Tropinone reductase-like 3 and a nanobody: reading the interface one mutant at a time

Target, tropinone reductase-like 3 from Mesangiospermae (possibly one domain of it): MYQMHNRGRIWLTRPFRKLDVIVSNAAVNPTVATILETKEQTLDKLWDINVKAAILLLQDAAPYLQKGSSVVIISSIAAYRPPASMGMYGVTKTALLGLTKALAAEMAPNTRVNCVAPSFVPTHFAKFITGDANLRREFEAKTLLSRLGTTQDMAAATAYLASDDAAYVTRETLVVAGGMQSRL
Starting nanobody, numbered sequentially from its first residue: QVQLVESGGGPVEAGGSLRLSCAASGRTSDINVMAWFRQAPGKEREFLSVLILVLDLASIADSVKGRFTMSRDPAKITVYLQMNGLKPEDTAVYYCAAITGDDYEYPSDPSNYDDWGQGTQVTVSS

Predicted complex (target, then binder):
């Protein structure tokens, strides 16, 4: 399951038979500021937590990944369509797309590496949105499926990529956003 | 701590328009939600609109839908309330509010908002 907090959270899951790694950044809330006005300390913090931490976790996990293992990196649709006042957050999520591609090549053929790019709806915002009919309607209108994504939607997509059903899938990013506009 | 400063209020004739601004400063990276409320004399604060910044998701209260819209400056931490077709009953002090914490459930509940501006007076003459 994906959550957003000021504290990073990383899930390691064992869905079926092998040790798999799921890198889920509960990424630091990005600065609500333009890129050109973002302070160096904020840039360092965003990079360290959203990108560097994912790399370091994978370095720690790599010795335990056996043949047929799967890595799933969690990014965001912000990687494709950065929010206007949160551009640096988007840049860090874009970096995770590049990380996915590079690691897929490096860890092949032993380990598949893929990415899930969900729409950004932190758990506490989900309650906030459902608590107001107008806000819910506005959010649902942004999706083709006319509903909020759920933890089950994310878990199912991640489980698929981690499973043997995705044995021929590596170096790919799966957008899980109910049709919310992203890269097109 | 976040500081919010409203501007753009003043007198206006019925049927007229005003655009209110709310500029945020201080620890603006902690802001998750910005909202507009108003308070007429002797009444409780009335919810008007809300914007969830990270989602670029906004809504307007039914009482002013079609006349008021909320927007923001993508380059600044500034939100706007565009008010058209103003009526004498829109006369009130208009407040900008922000949520910086993580525990909130109802956008329309003023107690969920951590920081408030001083307010700007809008007076609509008949």
């Amino acid at each position: 399951m994906y959550q957003m907090h000021n504290r990073g959270r990383i899930w390691l899951t064992r869905p079926f038979r092998k040790l798999d790694v799921i890198v889920s950044n509960a990424a630091v809330n990005p600065t609500v500021a333009t890129i050109l006005e973002t302070k160096e300390q904020t840039l360092d913090k965003l990079w360290d937590i959203n990108v560097k931490a994912a790399i370091l976790l994978l370095q720690d996990a790599a010795p335990y990944l056996q043949k047929g293992s799967s890595v799933v990196i969690i990014s965001s649709i912000a990687a494709y369509r950065p929010p206007a006042s949160m551009g640096m957050y988007g840049v860090t999520k874009t970096a995770l797309l590049g990380l996915t591609k590079a690691l897929a090549a490096e860890m092949a053929p032993n380990t598949r590496v893929n990415c899930v790019a969900p729409s950004f709806v932190p758990t506490h915002f989900a309650k906030f949105i459902t608590g107001d009919a107008n806000l819910r309607r506005e959010f649902e209108a942004k999706t083709l499926l006319s509903r909020l994504g759920t933890t089950q939607d994310m878990a199912a997509a991640t489980a698929y990529l981690a499973s043997d059903d995705a044995a021929y899938v590596t170096r790919e990013t799966l957008v899980v956003a109910g049709g919310m506009q992203s890269r097109l | 701590q976040v500081q919010l400063v409203e501007s753009g209020g003043g007198p206006v004739e019925a049927g007229g328009s005003l655009r209110l601004s709310c500029a945020a400063s201080g620890r603006t990276s902690d802001i998750n939600v910005m909202a507009w409320f108003r308070q007429a004399p002797g009444k409780e604060r009335e919810f008007l609109s809300v914007l969830i910044l990270v989602l670029d998701l906004a809504s307007i209260a039914d009482s002013v839908k079609g006349r008021f819209t909320m927007s923001r400056d993508p380059a600044k931490i500034t939100v706007y309330l565009q008010m058209n077709g103003l009526k004498p009953e829109d006369t009130a002090v208009y407040y900008c509010a922000a949520i910086t914490g993580d525990d909130y459930e109802y956008p329309s509940d003023p107690s969920n908002y951590d920081d408030w501006g001083q307010g700007t007076q809008v007076t609509v003459s008949s």
Every structure and every binding effect below is computed, not measured, so read each one as a prediction.

Take the starting nanobody as the reference and make a mutant with V54Y and S59N, both in CDR2. Is it predicted to bind the target better or worse? Much worse, by prediction, so the reference stands. In the reference, the binder's Val54 nestles against the target's Met86, Phe120 and Phe125, while its Ser59 hydrogen-bonds to Asp132 and touches Asn134 and Leu135. The model finds no placement it trusts for the mutant, so its new contacts can't be read. Tyrosine is far bulkier than valine and may not fit among those neighbors, but S59N came along too, and the blame can't be divided.

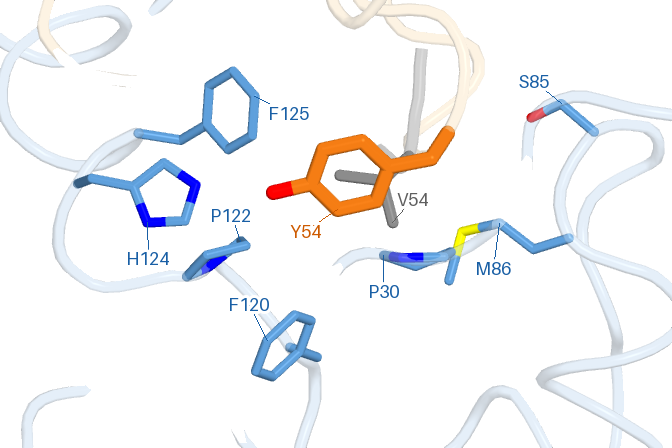
Close-up of V54Y, with the old side chain gray, the new one orange and target residues in blue, including Met86, Phe120 and Phe125. Here and below, any dashes link polar atoms that lie close in one sampled model; the text follows the consensus of the predictions, so the two can differ.

Should you expect P107R plus Y113Q, two CDR3 swaps, to leave predicted binding intact or change it? Change it, for the worse, and by a large margin; the reference is kept. The binder's Pro107 sits on the target's Phe128 and Asp132, and its Tyr113 just grazes Phe128. With both replaced, the modelled complex has no reliable arrangement. One plausible reason is that both swaps put more polar side chains near the greasy Phe128, though the pair doesn't show which one matters.

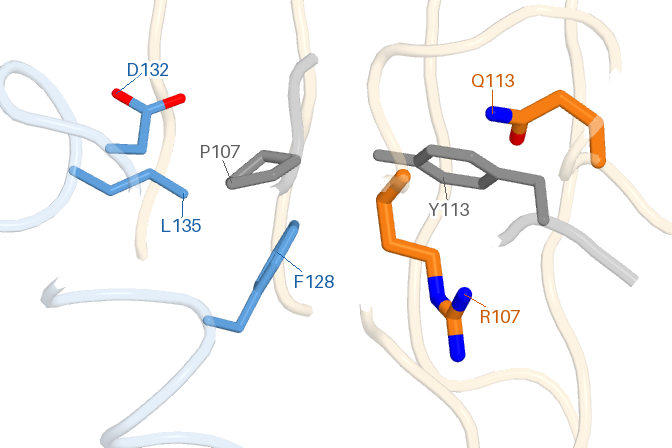
Close-up of P107R and Y113Q near the target's Phe128, Asp132 and Leu135.

True or false: S29E in CDR1, L53W in CDR2 and E105R in CDR3 together make a weaker predicted binder? False; the mutant is predicted to bind better, and all three swaps enter the reference. Glu29 still rests on the target's Thr31, as Ser29 did. Trp53 keeps Leu53's contact with Val32 and adds a hydrogen bond to Ser85. Arg105 only brushes Lys127 and Phe128, where Glu105 had packed against Lys127. Elsewhere, the binder's Thr28 now hydrogen-bonds to the backbone of Val32, Leu55 reaches Phe139 and Pro74 meets Ala84. Tryptophan can offer both a broad surface and a hydrogen bond, which leucine's side chain cannot, so Trp53 is a likely contributor, not a proven one.

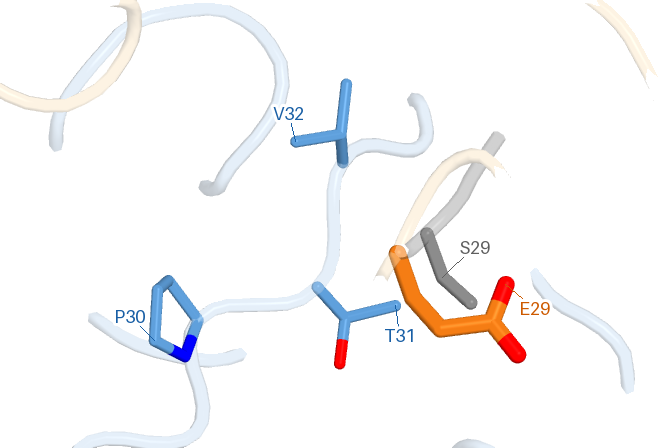
Close-up of S29E beside the target's Pro30, Thr31 and Val32.

How would you describe the predicted impact of V50F in CDR2 with Y113V in CDR3? Strongly negative, most likely, so neither swap is carried forward. The reference's Val50 fits against the target's Phe128 and Leu135, and Tyr113 lightly touches Phe128. The mutant gives no dependable pose. Phenylalanine is just as greasy as valine but larger, so crowding is a reasonable suspicion; the change at 113 could equally be involved.

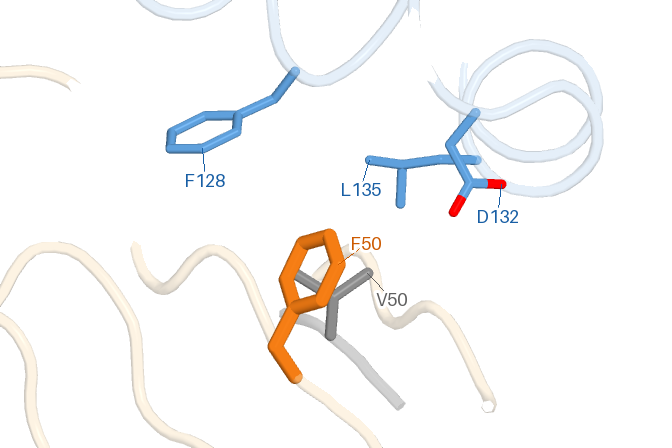
Close-up of V50F near the target's Phe128, Asp132 and Leu135.

Would a mutant with I52V and L57Y, both in CDR2, be predicted to bind better or worse than the reference? Far worse, and the reference is unchanged. The binder's Ile52 lies against the target's Phe125, Phe128 and Ile129. Its Leu57 meets Ile129, Leu135, Glu138, Phe139 and Lys142. No trustworthy pose survives the double swap. Valine is smaller than isoleucine, and tyrosine is bulkier and more polar than leucine, so either could spoil a close greasy fit.

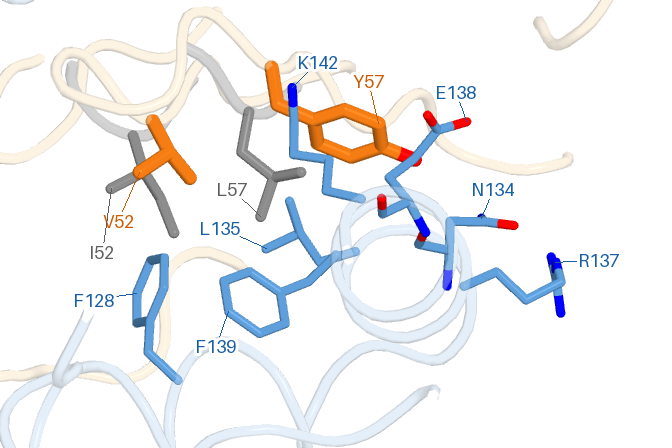
Close-up of L57Y and I52V, the mutant laid onto the earlier design's pose, with target residues including Phe128, Leu135, Glu138, Phe139 and Lys142.

Do E29T in CDR1, D56E in CDR2 and D102H in CDR3 leave predicted binding intact, or change it? They leave it about where it was, and the reference stays put. Thr29 still rests on the target's Thr31. Glu56 leaves Asp56's faint touch on Lys142 for packing against Pro83 and a hydrogen bond to the backbone of Ala84. His102 grazes Asn29 as well as His124. Meanwhile, the binder's Thr28 loses its hydrogen bond to the backbone of Val32, and Pro74 trades packing on Ser85 for a backbone hydrogen bond to it. Gains and losses may simply cancel.

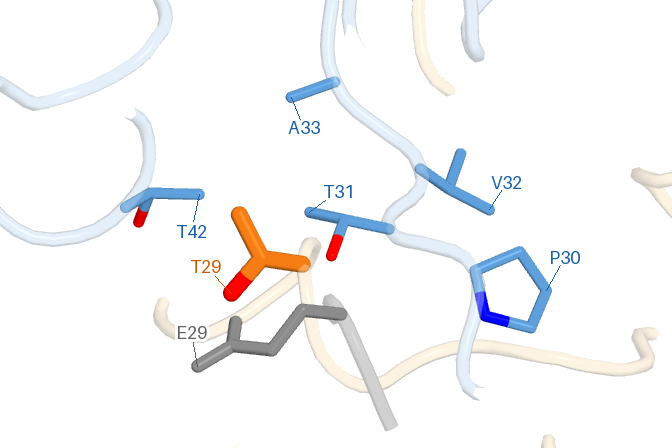
Close-up of E29T near the target's Pro30, Thr31 and Val32.

True or false: Y104L, S108G and S111G, all in CDR3, make the nanobody a weaker predicted binder? False; predicted binding barely shifts, and the swaps are not adopted. Leu104 covers the same target residues as Tyr104 did: His124, Phe125 and Phe128. Positions 108 and 111 have no lasting target contact before or after. The binder's Thr28 does lose its hydrogen bond to Val32's backbone. Leucine is greasy enough to stand in for tyrosine here, which fits the flat result.

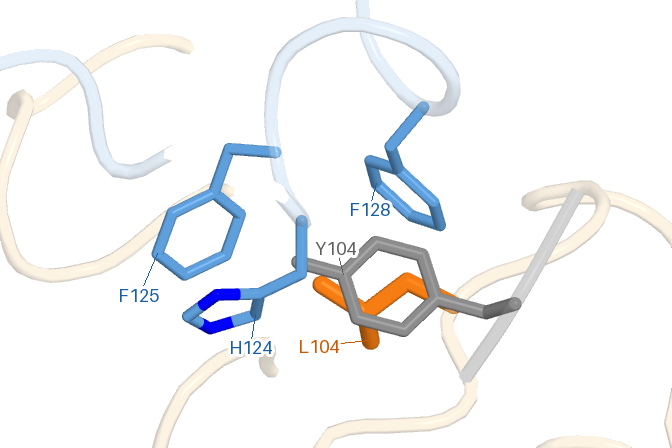
Close-up of Y104L, with Y104L's neighbors His124, Phe125 and Phe128 on the target.

What about Y104L again, this time with V54A in CDR2? The predicted impact is positive, and both swaps join the reference. Leu104 again keeps Tyr104's three contacts. Ala54 still touches the target's Met86 but gives up Phe125. On contacts alone this looks like a small loss, so they don't explain the gain. Perhaps the smaller alanine eases crowding, but the two swaps were not separated.

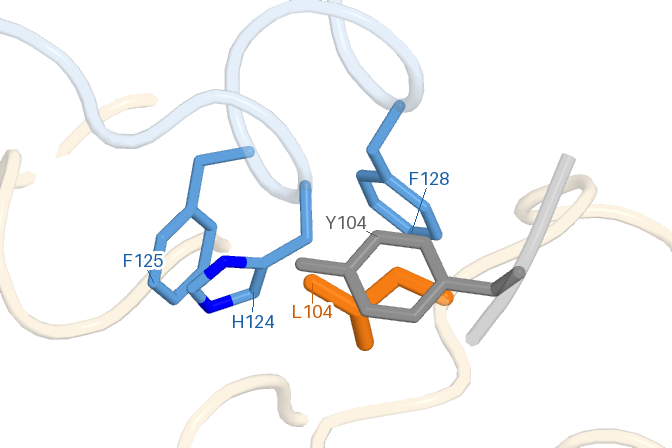
Close-up of Y104L, made here alongside V54A, near the target's His124, Phe125 and Phe128.

Next, T28V in CDR1, W53F in CDR2 and R105A in CDR3. Better or worse than the reference? Worse, by prediction, so the reference keeps its Thr28, Trp53 and Arg105. Val28 only skims the target's Val32, without the hydrogen bond Thr28 made to its backbone. Phe53 still packs on Val32 but loses Trp53's hydrogen bond to Ser85. Ala105 grazes Phe128, much as Arg105 did. The binder's Pro74 also lets go of Ala84 and Ser85, while Arg72 picks up Ala84. Neither new side chain at 28 or 53 can hydrogen-bond, a likely part of the cost.

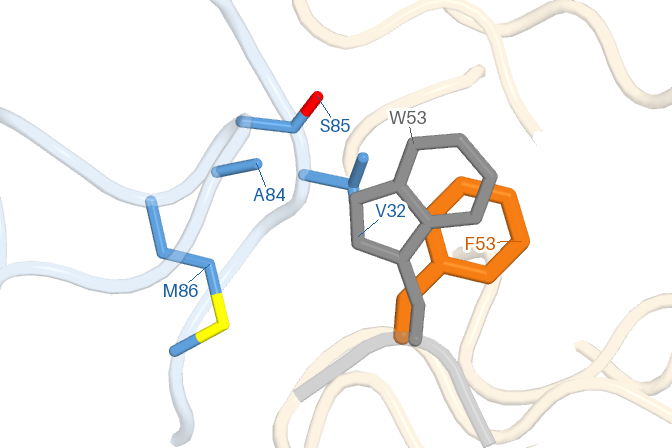
Close-up of W53F near the target's Val32, Ala84, Ser85 and Met86.

Should you expect N32M in CDR1 with I99W in CDR3 to leave predicted binding alone? No; it changes for the worse, and the mutant is set aside. Yet Met32 keeps Asn32's contact with the target's Phe125 and adds His124, while Trp99 stays on Phe128, as Ile99 was. The contacts don't account for the drop. Both new side chains are larger, so strain is possible but unseen.

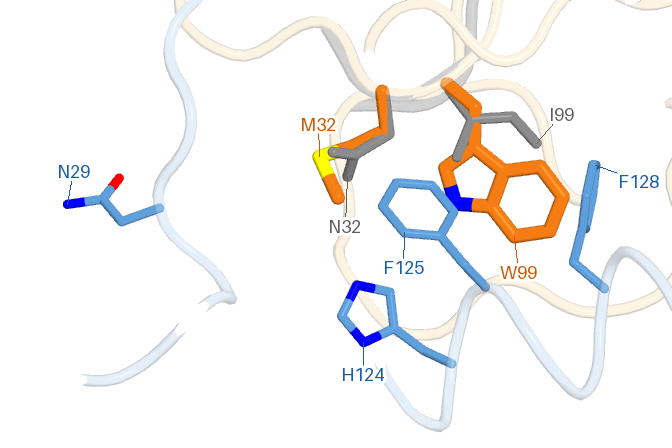
Close-up of N32M and I99W near the target's Asn29, His124, Phe125 and Phe128.

True or false: Y106W and P107L, neighbors in CDR3, weaken the predicted binding? True, and heavily, so the reference holds. Its Tyr106 lightly touches the target's Phe128 and Gly131, and its Pro107 packs on Phe128 and Asp132. The mutant has no confident placement. Leucine is greasy like proline but lacks its rigid ring, so loop shape may matter, although Y106W muddies the reading.

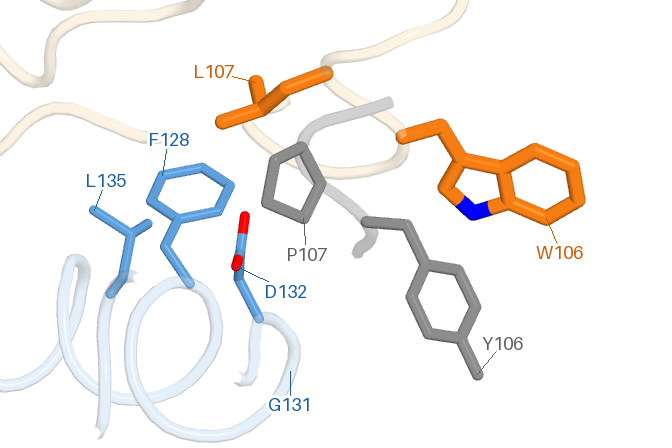
Close-up of P107L and Y106W near the target's Phe128, Gly131, Asp132 and Leu135.

How would you describe the predicted impact of R105E, Y106M and N112L, all in CDR3? Negative, most likely, and the reference remains. Glu105 brushes the target's Lys127 and Phe128, where Arg105 touched only Phe128. Met106 keeps Tyr106's light touches on Phe128 and Gly131, and Leu112 loses Asn112's slight contact with Phe128. These differences are too small to explain the result.

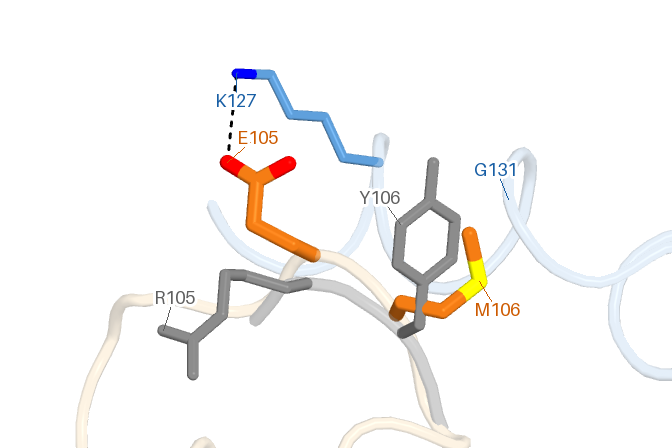
Close-up of Y106M and R105E near the target's Lys127 and Gly131.

Would N32D in CDR1 with D56N in CDR2 be predicted to bind better or worse? Far worse, so neither swap is kept. Even so, Asp32 still packs on the target's Phe125, and Asn56 still grazes Lys142, as Asp56 did. The only listed loss is Pro74's contact with Ser85, too little to explain so large a drop. A negative charge beside an aromatic ring is a poor match, which may contribute.

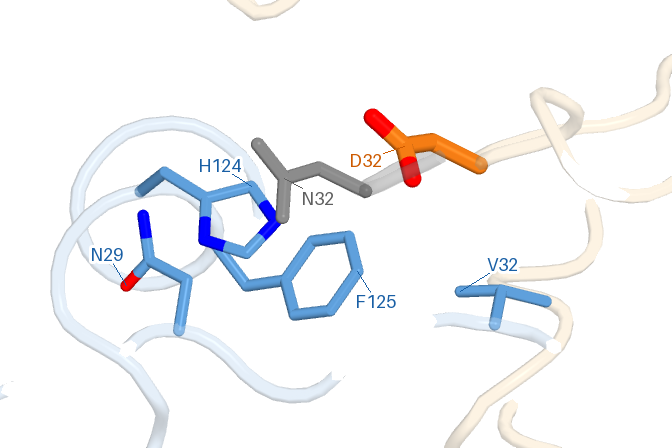
Close-up of N32D near the target's Asn29, Val32, His124 and Phe125.

Does N32K in CDR1 with N112G in CDR3 leave predicted binding intact, or change it? Change it, for the better, and both swaps enter the reference. Lys32 packs on the target's Phe125, as Asn32 did. Gly112 gives up a faint touch on Phe128. The binder's Ile31 gains Val32, while Pro74 loses Ser85. A positive charge can sit favorably beside an aromatic ring, which would suit Lys32, though N112G may share the credit.

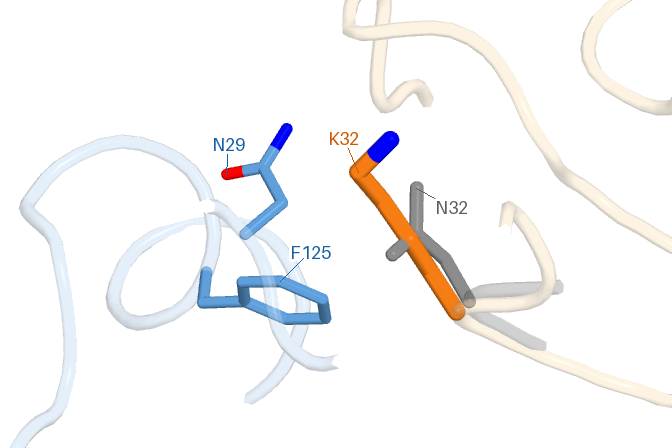
Close-up of N32K near the target's Asn29 and Phe125.

True or false: A58M in CDR2 and Y106L in CDR3 make a weaker predicted binder? False; binding is predicted to stay about the same, and the reference is not replaced. Met58 skims the target's Leu135 and Glu138 just as Ala58 did, and Leu106 packs on Gly131 like Tyr106. The binder's Ile52 loses Leu135 and Trp53 loses its hydrogen bond to Ser85, but Pro74 gains a backbone hydrogen bond to Ser85. These changes may offset one another.

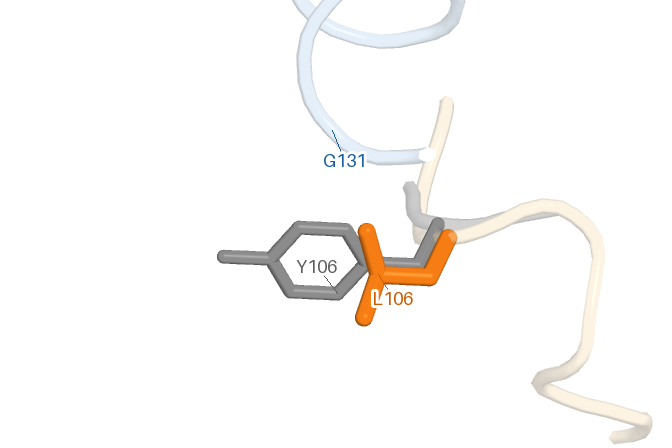
Close-up of Y106L near the target's Gly131.

The overall best is therefore the reference carrying S29E, N32K, L53W, V54A, Y104L, E105R and N112G. It is predicted to bind far better than the starting nanobody, though its modelled interface earns only moderate confidence.

Final nanobody: QVQLVESGGGPVEAGGSLRLSCAASGRTEDIKVMAWFRQAPGKEREFLSVLIWALDLASIADSVKGRFTMSRDPAKITVYLQMNGLKPEDTAVYYCAAITGDDLRYPSDPSGYDDWGQGTQVTVSS

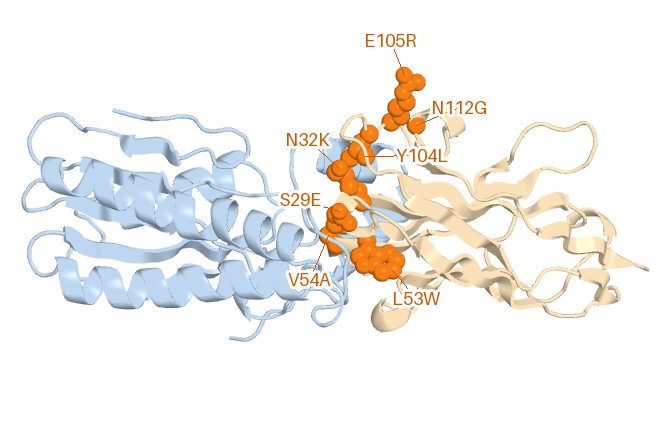
The whole final complex, target pale blue and binder pale orange, with the side chains that differ from the start as orange spheres.

What does this target want from a binder? The predictions favor a greasy core: Val50, Ile52 and Leu57 in CDR2, with Ile99, Leu104 and Pro107 in CDR3, set against the target's Phe125, Phe128, Ile129, Leu135 and Phe139. Keep the sizes at 50, 52 and 57, and keep Pro107: every mutant that changed them was predicted to do far worse, though always with a second swap. Tyr113 deserves the same caution. Position 104 accepts leucine in place of tyrosine. Position 54 seems to want a small side chain, since alanine came with a gain and tyrosine with a collapse.

At the edge, favor Thr28 and Trp53, which can hydrogen-bond to Val32's backbone and to Ser85. At 32, favor lysine beside Phe125, and avoid aspartate above all; methionine also came with a loss. Ser59, Asp62, Lys65 and the backbone of Ile60 lie by Asn134, and are best left alone, although only Ser59 was ever tested. Positions 29 and 106 look more forgiving, but avoid tryptophan at 106 alongside a changed Pro107. Because most swaps traveled together, treat each of these as a lead to test singly.